User: The target is a nucleic acid-binding protein from Chloroflexota, and the binder is a nanobody.

Target sequence: MNLRYGSLRSCISCGLKVHKDQLLRLVSNAPGEVKLDRTGKHPGRGAYLCNKGECWESGLKKNRLERTLRVNISTVNKNMILQEIAASV

Starting nanobody: EVQLVESGGGLVQAGGSLRLSCAASGSGYRLQYTRWYRQAPGKQRELVASITSNDTTNYVDSVKGRFTISRDNAENTLYLQMNSLKPEDTAVYYCWDLNPDLDYRSYWGQGTQVTVSS

Folding the sequences together gives this model.
Amino acid sequence: MNLRYGSLRSCISCGLKVHKDQLLRLVSNAPGEVKLDRTGKHPGRGAYLCNKGECWESGLKKNRLERTLRVNISTVNKNMILQEIAASV
Amino acid sequence: EVQLVESGGGLVQAGGSLRLSCAASGSGYRLQYTRWYRQAPGKQRELVASITSNDTTNYVDSVKGRFTISRDNAENTLYLQMNSLKPEDTAVYYCWDLNPDLDYRSYWGQGTQVTVSS
Repeated sequence: MNLRYGSLRSCISCGLKVHKDQLLRLVSNAPGEVKLDRTGKHPGRGAYLCNKGECWESGLKKNRLERTLRVNISTVNKNMILQEIAASV
Repeated sequence: EVQLVESGGGLVQAGGSLRLSCAASGSGYRLQYTRWYRQAPGKQRELVASITSNDTTNYVDSVKGRFTISRDNAENTLYLQMNSLKPEDTAVYYCWDLNPDLDYRSYWGQGTQVTVSS
């Protein structure tokens, strides 16, 4: 358990602020390629989501991911993200 | 209109089994990214198991080895086989599905009660 405030992140959909290990981290790996960062070590800006369906619906449906990561995200890429996050527990 | 309807809940003694079903209805609607959740009295709703459109399954640790999630695409129905039930499995069980073809809308069922007596 990490007690430092610097380890807290907010879900982009619901705003819940918890330790980053309790959130899914999405990163821009390359232009047109946003992906799940399973290690937490991918360099650059991350977007964080709860592992709950309501947060996925809101995060994928609106431009919150795109705004947070400062990239455009295609429908194909969104579906790849969904497959990755839905496969995590 | 899309509806998810759970069934198969009931009262069962510890060590017993139940099979929950979640039938999806709606013209052209197909289950894709489905999950079972449960909510015990006085507790927050928690994930139990998930299955993706590619049939990748996952379970929370408390149910691994005892519960099996599956989906019958021909019947458009999600299942949860629950074996070796314990009193702590007592909860209302909900199915949930998220559909990318419907602009990532998600849908909840109304829930089915599972009660495990000691």

Where does the nanobody sit?

Expert: It covers two helical stretches of the target, Gly53 to Lys61 and Lys78 to Ala87, plus loop residues Asn51, Ser88 and Val89. The nanobody's CDR2 faces target Gln83 through Val89, while CDR1 and CDR3 reach both helices. Numbering runs sequentially along each chain, without an antibody scheme. All structures and binding effects here are computed predictions, not experimental measurements.

User: What does Ser50Val do to the nanobody?

Expert: It is predicted to bind more tightly and becomes the baseline, the design to beat. In CDR2, Ser50 hydrogen-bonds to the backbone of target Ala86, whereas valine rests against target Ala87 and Val89, a nonpolar patch that plausibly suits it. Binder Arg35 now bonds to that Ala86 backbone, and binder Thr56 to target Gln83.

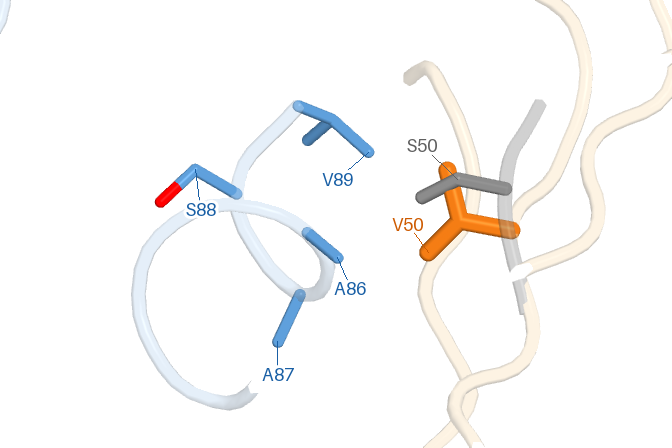
Ser50Val beside target Ala86, Ala87 and Val89, with the old side chain gray, the new one orange and target residues blue. In every panel, a dashed line is a polar contact in that particular model; the text counts only contacts that most of the models share.

User: What about Arg35Trp/Asp103Tyr?

Expert: Predicted binding is weaker, so the baseline stays. In CDR1, tryptophan keeps Arg35's contact with target Trp56 but loses its hydrogen bonds to the backbone of target Ala86 and Ser88. In CDR3, Tyr103 only grazes target Lys61, which Asp103 lies against. The lost bonds are a likely cost, though neither substitution is isolated.

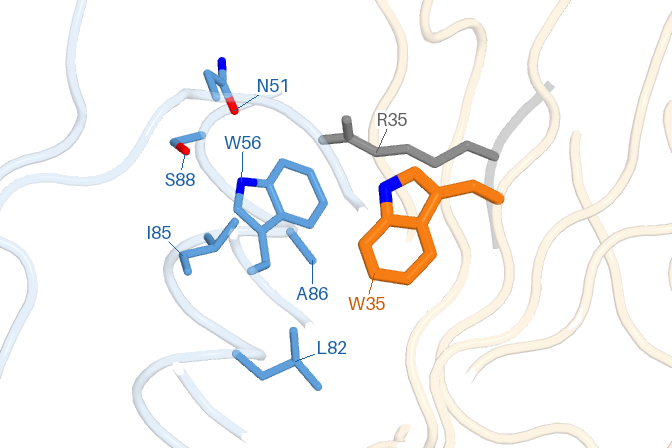
Arg35Trp with target Asn51, Trp56, Ala86 and Ser88.

User: How does Tyr33Asn fare?

Expert: This design is predicted to bind far more weakly and is dropped. The CDR1 tyrosine spreads across target Leu82, Gln83 and Ala86, while asparagine reaches only Leu82. Binder Asn54 also loses its hydrogen bond to target Gln83. In this setting, the small polar side chain seems a poor replacement for the ring's broad surface.

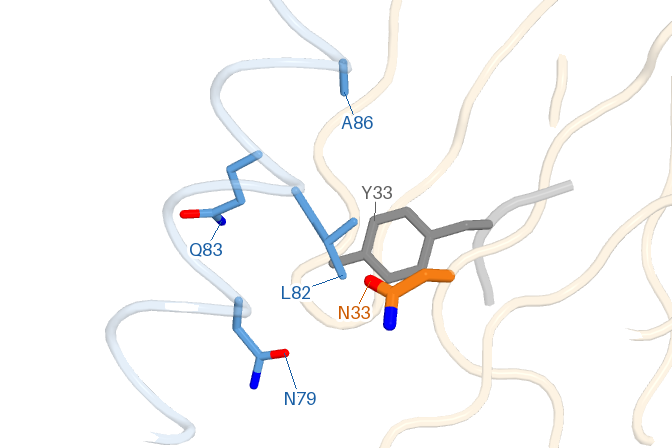
Tyr33Asn against target Leu82, Gln83 and Ala86.

User: And Tyr33Asn/Tyr104Met?

Expert: Predicted binding is about level with the baseline, which stays. In CDR3, Met104 keeps tyrosine's contacts with target Leu60, Lys61 and Leu82, but gives up Lys78 and a hydrogen bond to Asn79. Binder Asn33 and Ser53 now bond to Asn79 instead. Methionine thus offsets the cost of Tyr33Asn alone, perhaps by freeing that polar partner.

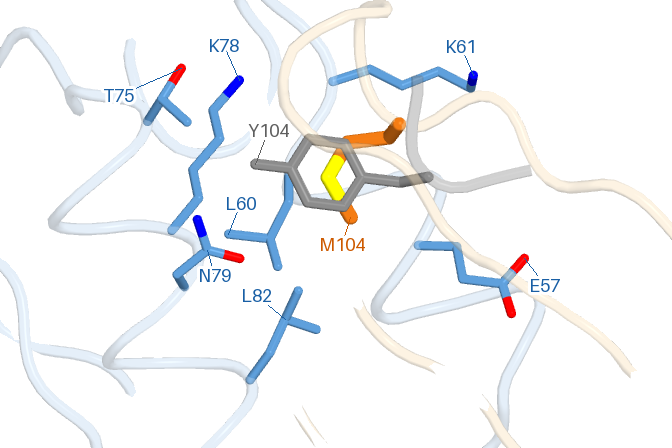
Tyr104Met among target Leu60, Lys61, Lys78, Asn79 and Leu82.

User: What happens with Asn58His?

Expert: The nanobody is predicted to bind more weakly, so Asn58 remains. This CDR2 asparagine hydrogen-bonds to the backbone of target Ala87 and touches Val89. Histidine simply leans on Ala87, and binder Val50 loses contact with both residues. The bulkier ring may unsettle the fit around the end of the target chain.

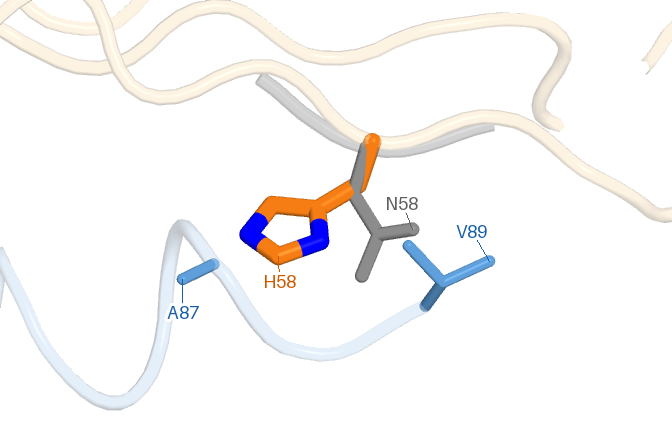
Asn58His near target Ala87 and Val89.

User: What comes of Tyr33Phe/Asn54Glu?

Expert: The pair is predicted to bind more tightly and becomes the baseline. Phe33 covers target Leu82, Gln83 and Ala86 as tyrosine does, suggesting the hydroxyl is dispensable. In CDR2, Glu54 lies against target Gln83 without asparagine's hydrogen bond; binder Ser53 gains a bond to Gln83 and Thr56 loses one. Either substitution could be responsible for the gain.

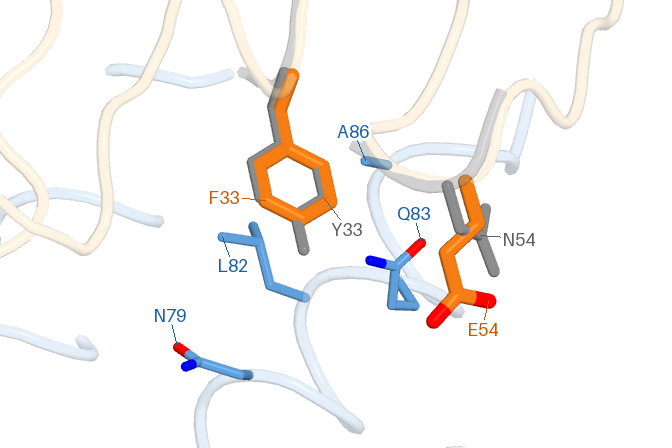
Tyr33Phe/Asn54Glu with target Leu82, Gln83 and Ala86.

User: How about Arg30Ser?

Expert: Predicted binding is essentially unchanged, and the baseline keeps Arg30. Neither side chain at this CDR1 position makes a lasting target contact, which probably explains why removing the charge matters little.

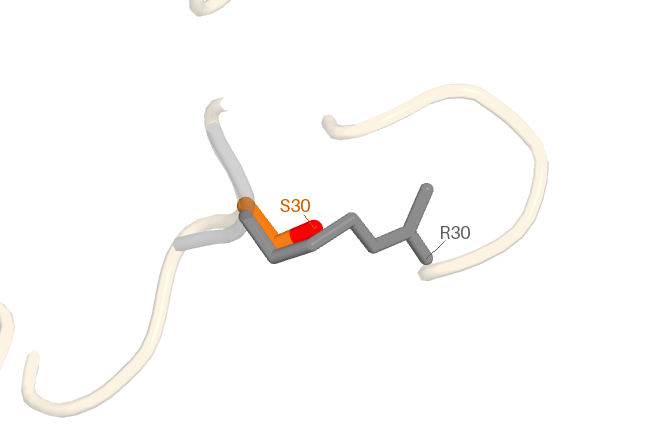
Arg30Ser, with no target residue close enough to draw.

User: What does Asp103Gly do?

Expert: Tighter binding is predicted, and Gly103 joins the baseline. Aspartate rests against target Lys61, whereas glycine only brushes Glu57 and Lys61. Binder Arg105 also ends up near Lys61, positive beside positive. These contacts do not explain the gain, though glycine might let CDR3 adopt a more comfortable backbone shape.

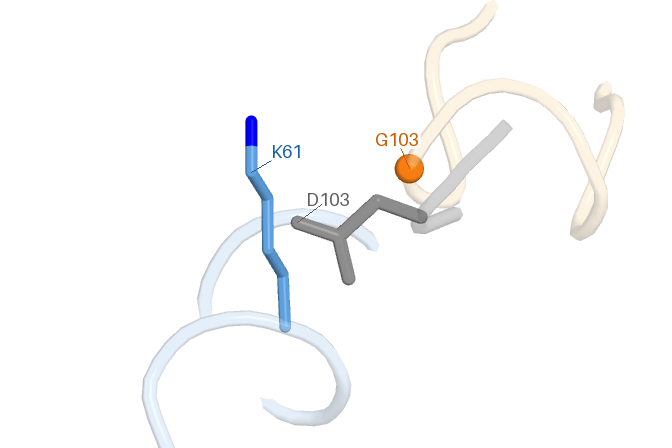
Asp103Gly beside target Lys61.

User: And Arg35Ser/Val50Met?

Expert: This design is predicted to bind far more weakly and is set aside. In the baseline, Arg35 hydrogen-bonds to target Asn51 and the backbone of Ile85, Ala86 and Ser88, while Val50 touches target Ala87. The variant cannot be placed reliably, so its contacts are unknown. Serine is probably too short for arginine's network, and methionine may crowd its site.

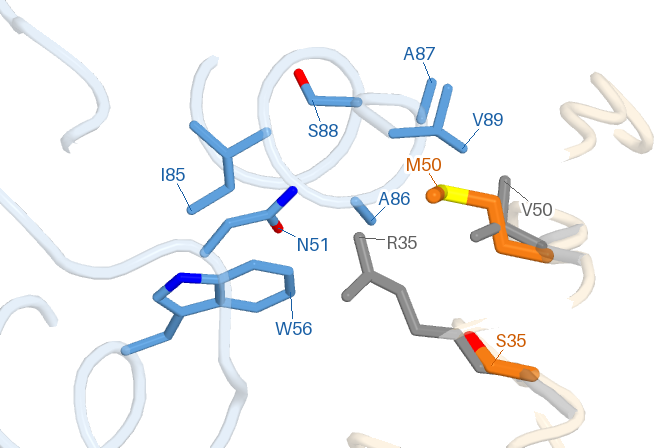
Arg35Ser/Val50Met laid onto the earlier design's pose, with target Asn51, Trp56 and Ile85 through Val89.

User: How does Val50Leu/Tyr59Gln compare?

Expert: It is predicted to bind more weakly, so neither substitution is kept. Leu50 touches target Ala86 as well as Ala87, but binder Arg35 loses its bond to the backbone of target Ile85. CDR2 position 59 only skims target Val89 before and after. Leucine's extra bulk may disturb the arginine, although a cost from Gln59 cannot be excluded.

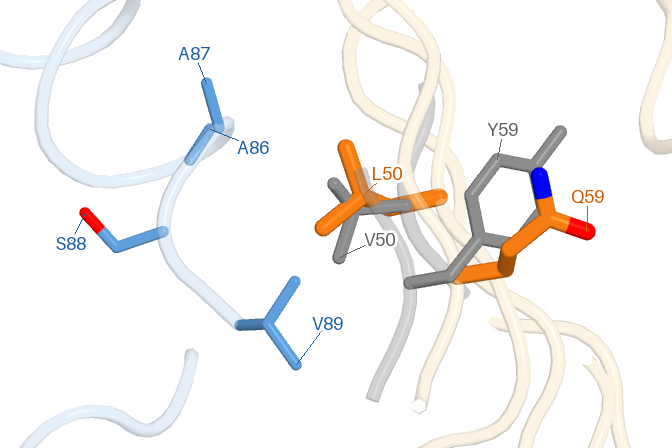
Val50Leu/Tyr59Gln alongside target Ala86 through Val89.

User: What about Tyr104Leu/Arg105Lys?

Expert: Predicted binding stays about the same, as does the baseline's sequence. Leu104 retains target Glu57, Leu60 and Lys61 but loses Leu82. Lys105 has no stable target contact, removing the close approach of like charges at Lys61. The two effects may cancel, or both may be small.

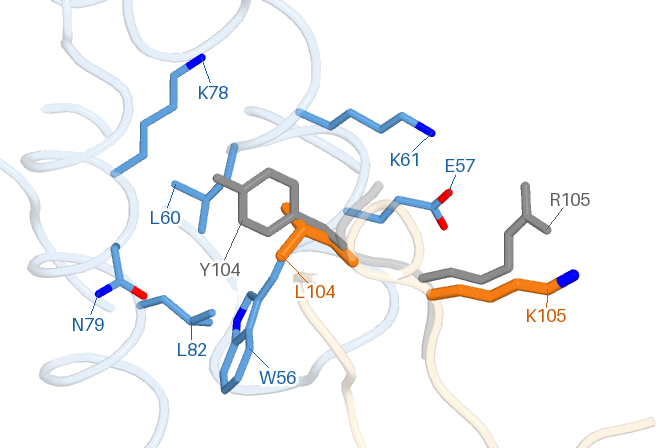
Tyr104Leu/Arg105Lys with target Glu57, Leu60, Lys61 and Leu82.

User: What is the effect of Thr56Ile?

Expert: The design is predicted to bind about as tightly as the baseline and is not adopted. Both side chains at this CDR2 position hardly reach target Ala87, so the added nonpolar surface probably has little to cover.

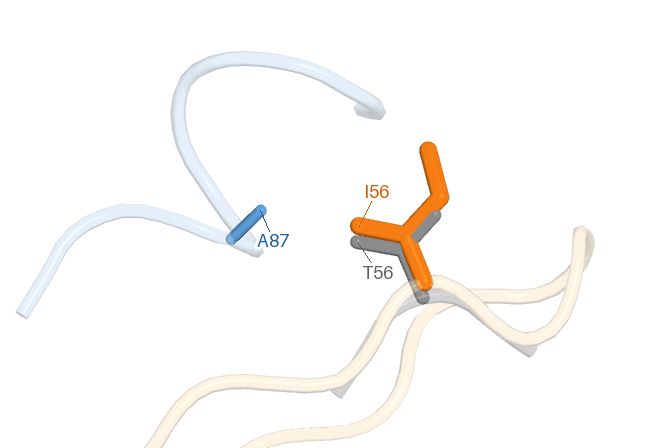
Thr56Ile near target Ala87.

User: And Arg30Ser on the present baseline?

Expert: Again no real change in binding is predicted, and Arg30 stays. Neither residue holds a target contact. Binder Arg105 is no longer close to target Lys61, with no evident benefit.

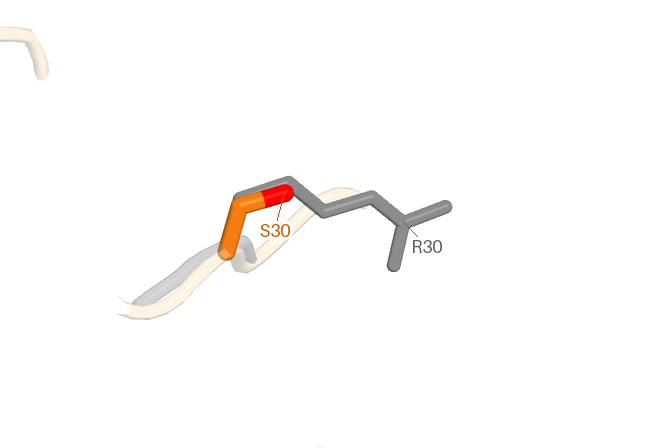
Arg30Ser, with no target residue within drawing distance.

User: What does Thr57Ile do?

Expert: It leaves predicted binding much the same and is not carried forward. Neither threonine nor isoleucine at this CDR2 position engages the target consistently. Neighbouring binder Thr56 settles against target Ala87, apparently adding little.

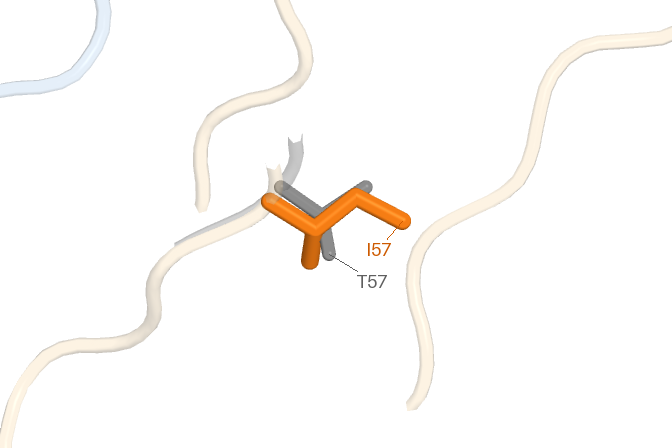
Thr57Ile, with no target residue near enough to show.

User: How does Thr52Asn/Tyr59Phe fare?

Expert: Binding is predicted to be similar, so the baseline holds. In CDR2, Thr52 hydrogen-bonds to target Gln83 and touches Ala86 and Ala87. Asparagine leaves those alanines and bonds to both the side chain and backbone of Gln83, while Phe59, like tyrosine, scarcely meets target Val89. The extra hydrogen bonding may merely repay the lost packing.

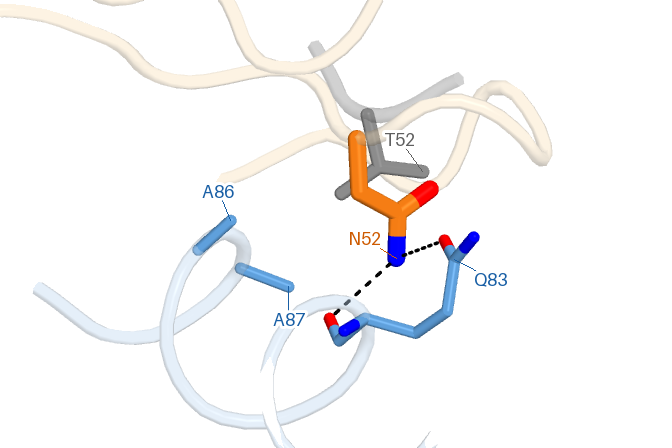
Thr52Asn with target Gln83, Ala86 and Ala87.

User: What happens with Val50Ser/Glu54Asn?

Expert: Weaker binding is predicted, and the pair is dropped. Ser50 trades valine's contact with target Ala87 for a bond to the Ala86 backbone, and Asn54 regains its bond to target Gln83. Binder Tyr104 loses contact with target Lys61. Given the earlier Ser50Val result, losing valine is the likelier cause.

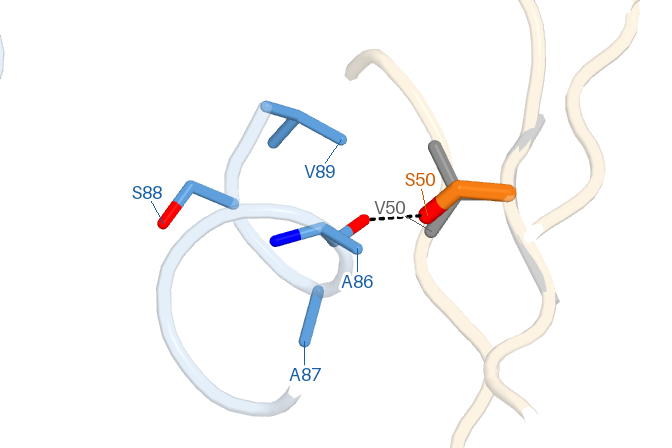
Val50Ser beside target Ala86 through Val89.

User: And Thr34Ser/Glu54Asn?

Expert: This design is predicted to bind more tightly and becomes the baseline. Asn54 keeps glutamate's contact with target Gln83 and adds a hydrogen bond to it. CDR1 position 34 makes no persistent target contact with either side chain, so any effect there is probably indirect. The bond may help, but it also appears in the preceding design, so Asn54 cannot take sole credit.

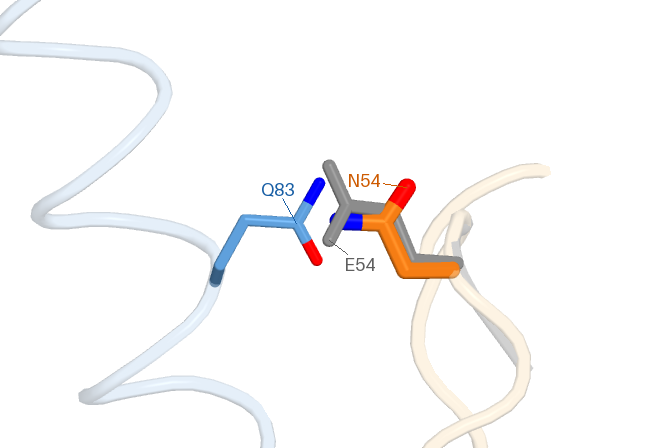
Glu54Asn next to target Gln83.

User: What comes of Asn54His/Tyr104His?

Expert: The nanobody is predicted to bind far more weakly, and both substitutions are discarded. His54 touches target Gln83 without the hydrogen bond. Where Tyr104 spans target Glu57, Leu60, Lys61 and Leu82, histidine meets only Leu60, and binder Leu98 loses target Trp56. A smaller, more polar ring probably suits the leucines poorly, though both changes may contribute.

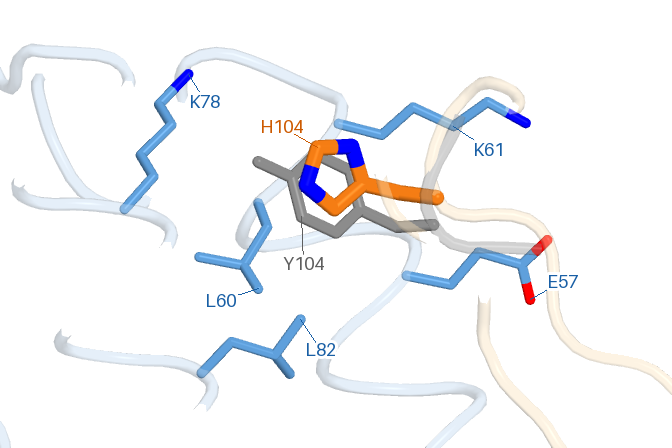
Tyr104His among target Glu57, Leu60, Lys61 and Leu82.

User: How about Tyr59Arg?

Expert: Predicted binding is about equal, so Tyr59 stays. Arginine, like tyrosine, makes only glancing contact with target Val89, suggesting that this edge position can accept a charge.

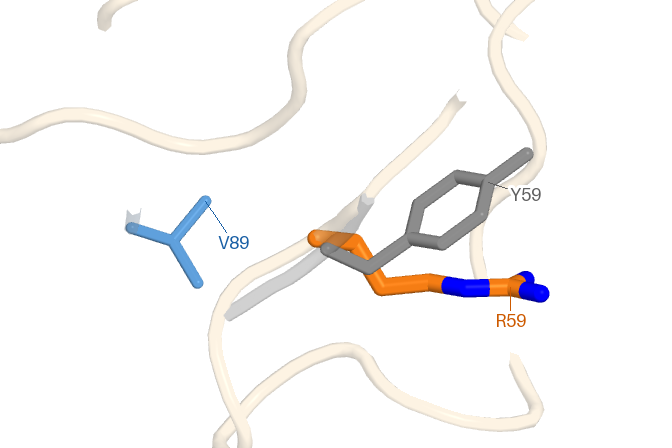
Tyr59Arg near target Val89.

User: Which design is best overall?

Expert: It is the one carrying Tyr33Phe/Thr34Ser/Ser50Val/Asp103Gly, with position 54 back to its original asparagine. It is predicted to bind far more tightly than the starting nanobody, and its interface is modelled with confidence.

Final sequence: EVQLVESGGGLVQAGGSLRLSCAASGSGYRLQFSRWYRQAPGKQRELVAVITSNDTTNYVDSVKGRFTISRDNAENTLYLQMNSLKPEDTAVYYCWDLNPDLGYRSYWGQGTQVTVSS

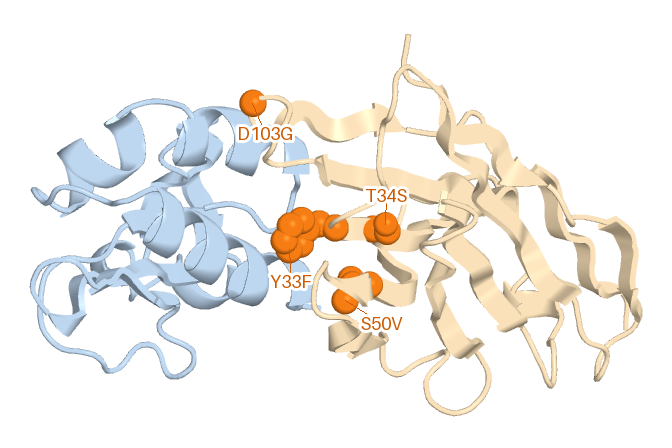
The whole final complex, with the target pale blue, the binder pale orange and side chains that differ from the start as orange spheres.

User: What does this target want from a binder?

Expert: The predictions favor nonpolar cover for its helices and hydrogen bonds to the exposed backbone near the end of its chain. Binder Arg35 bonds to target Asn51 and the backbone of Ile85, Ala86 and Ser88, while binder Asn58 bonds to the backbone of Ala87. Beside them, a compact valine at binder position 50 suits target Ala87 and Val89.

On the helices, the favored arrangement has an aromatic ring at binder position 33 over target Leu82, Gln83 and Ala86, with the binder's small polar Thr52, Ser53 and Asn54 around Gln83. Binder Trp96, Leu98 and Pro100 cover target Trp56 and Leu82, though no design varies them. Binder position 104 appears to want a sizeable hydrophobic side chain: tyrosine is retained, and methionine and leucine are tolerated in paired substitutions. Glycine is preferred to aspartate at 103.

The predictions argue against histidine at binder position 58, serine at 50 and asparagine at 33 without a compensating change. From paired substitutions only, they also discourage replacing Arg35, enlarging Val50 and placing histidines at 54 and 104. The substitutions at peripheral positions 30, 56, 57 and 59 offer no predicted gain.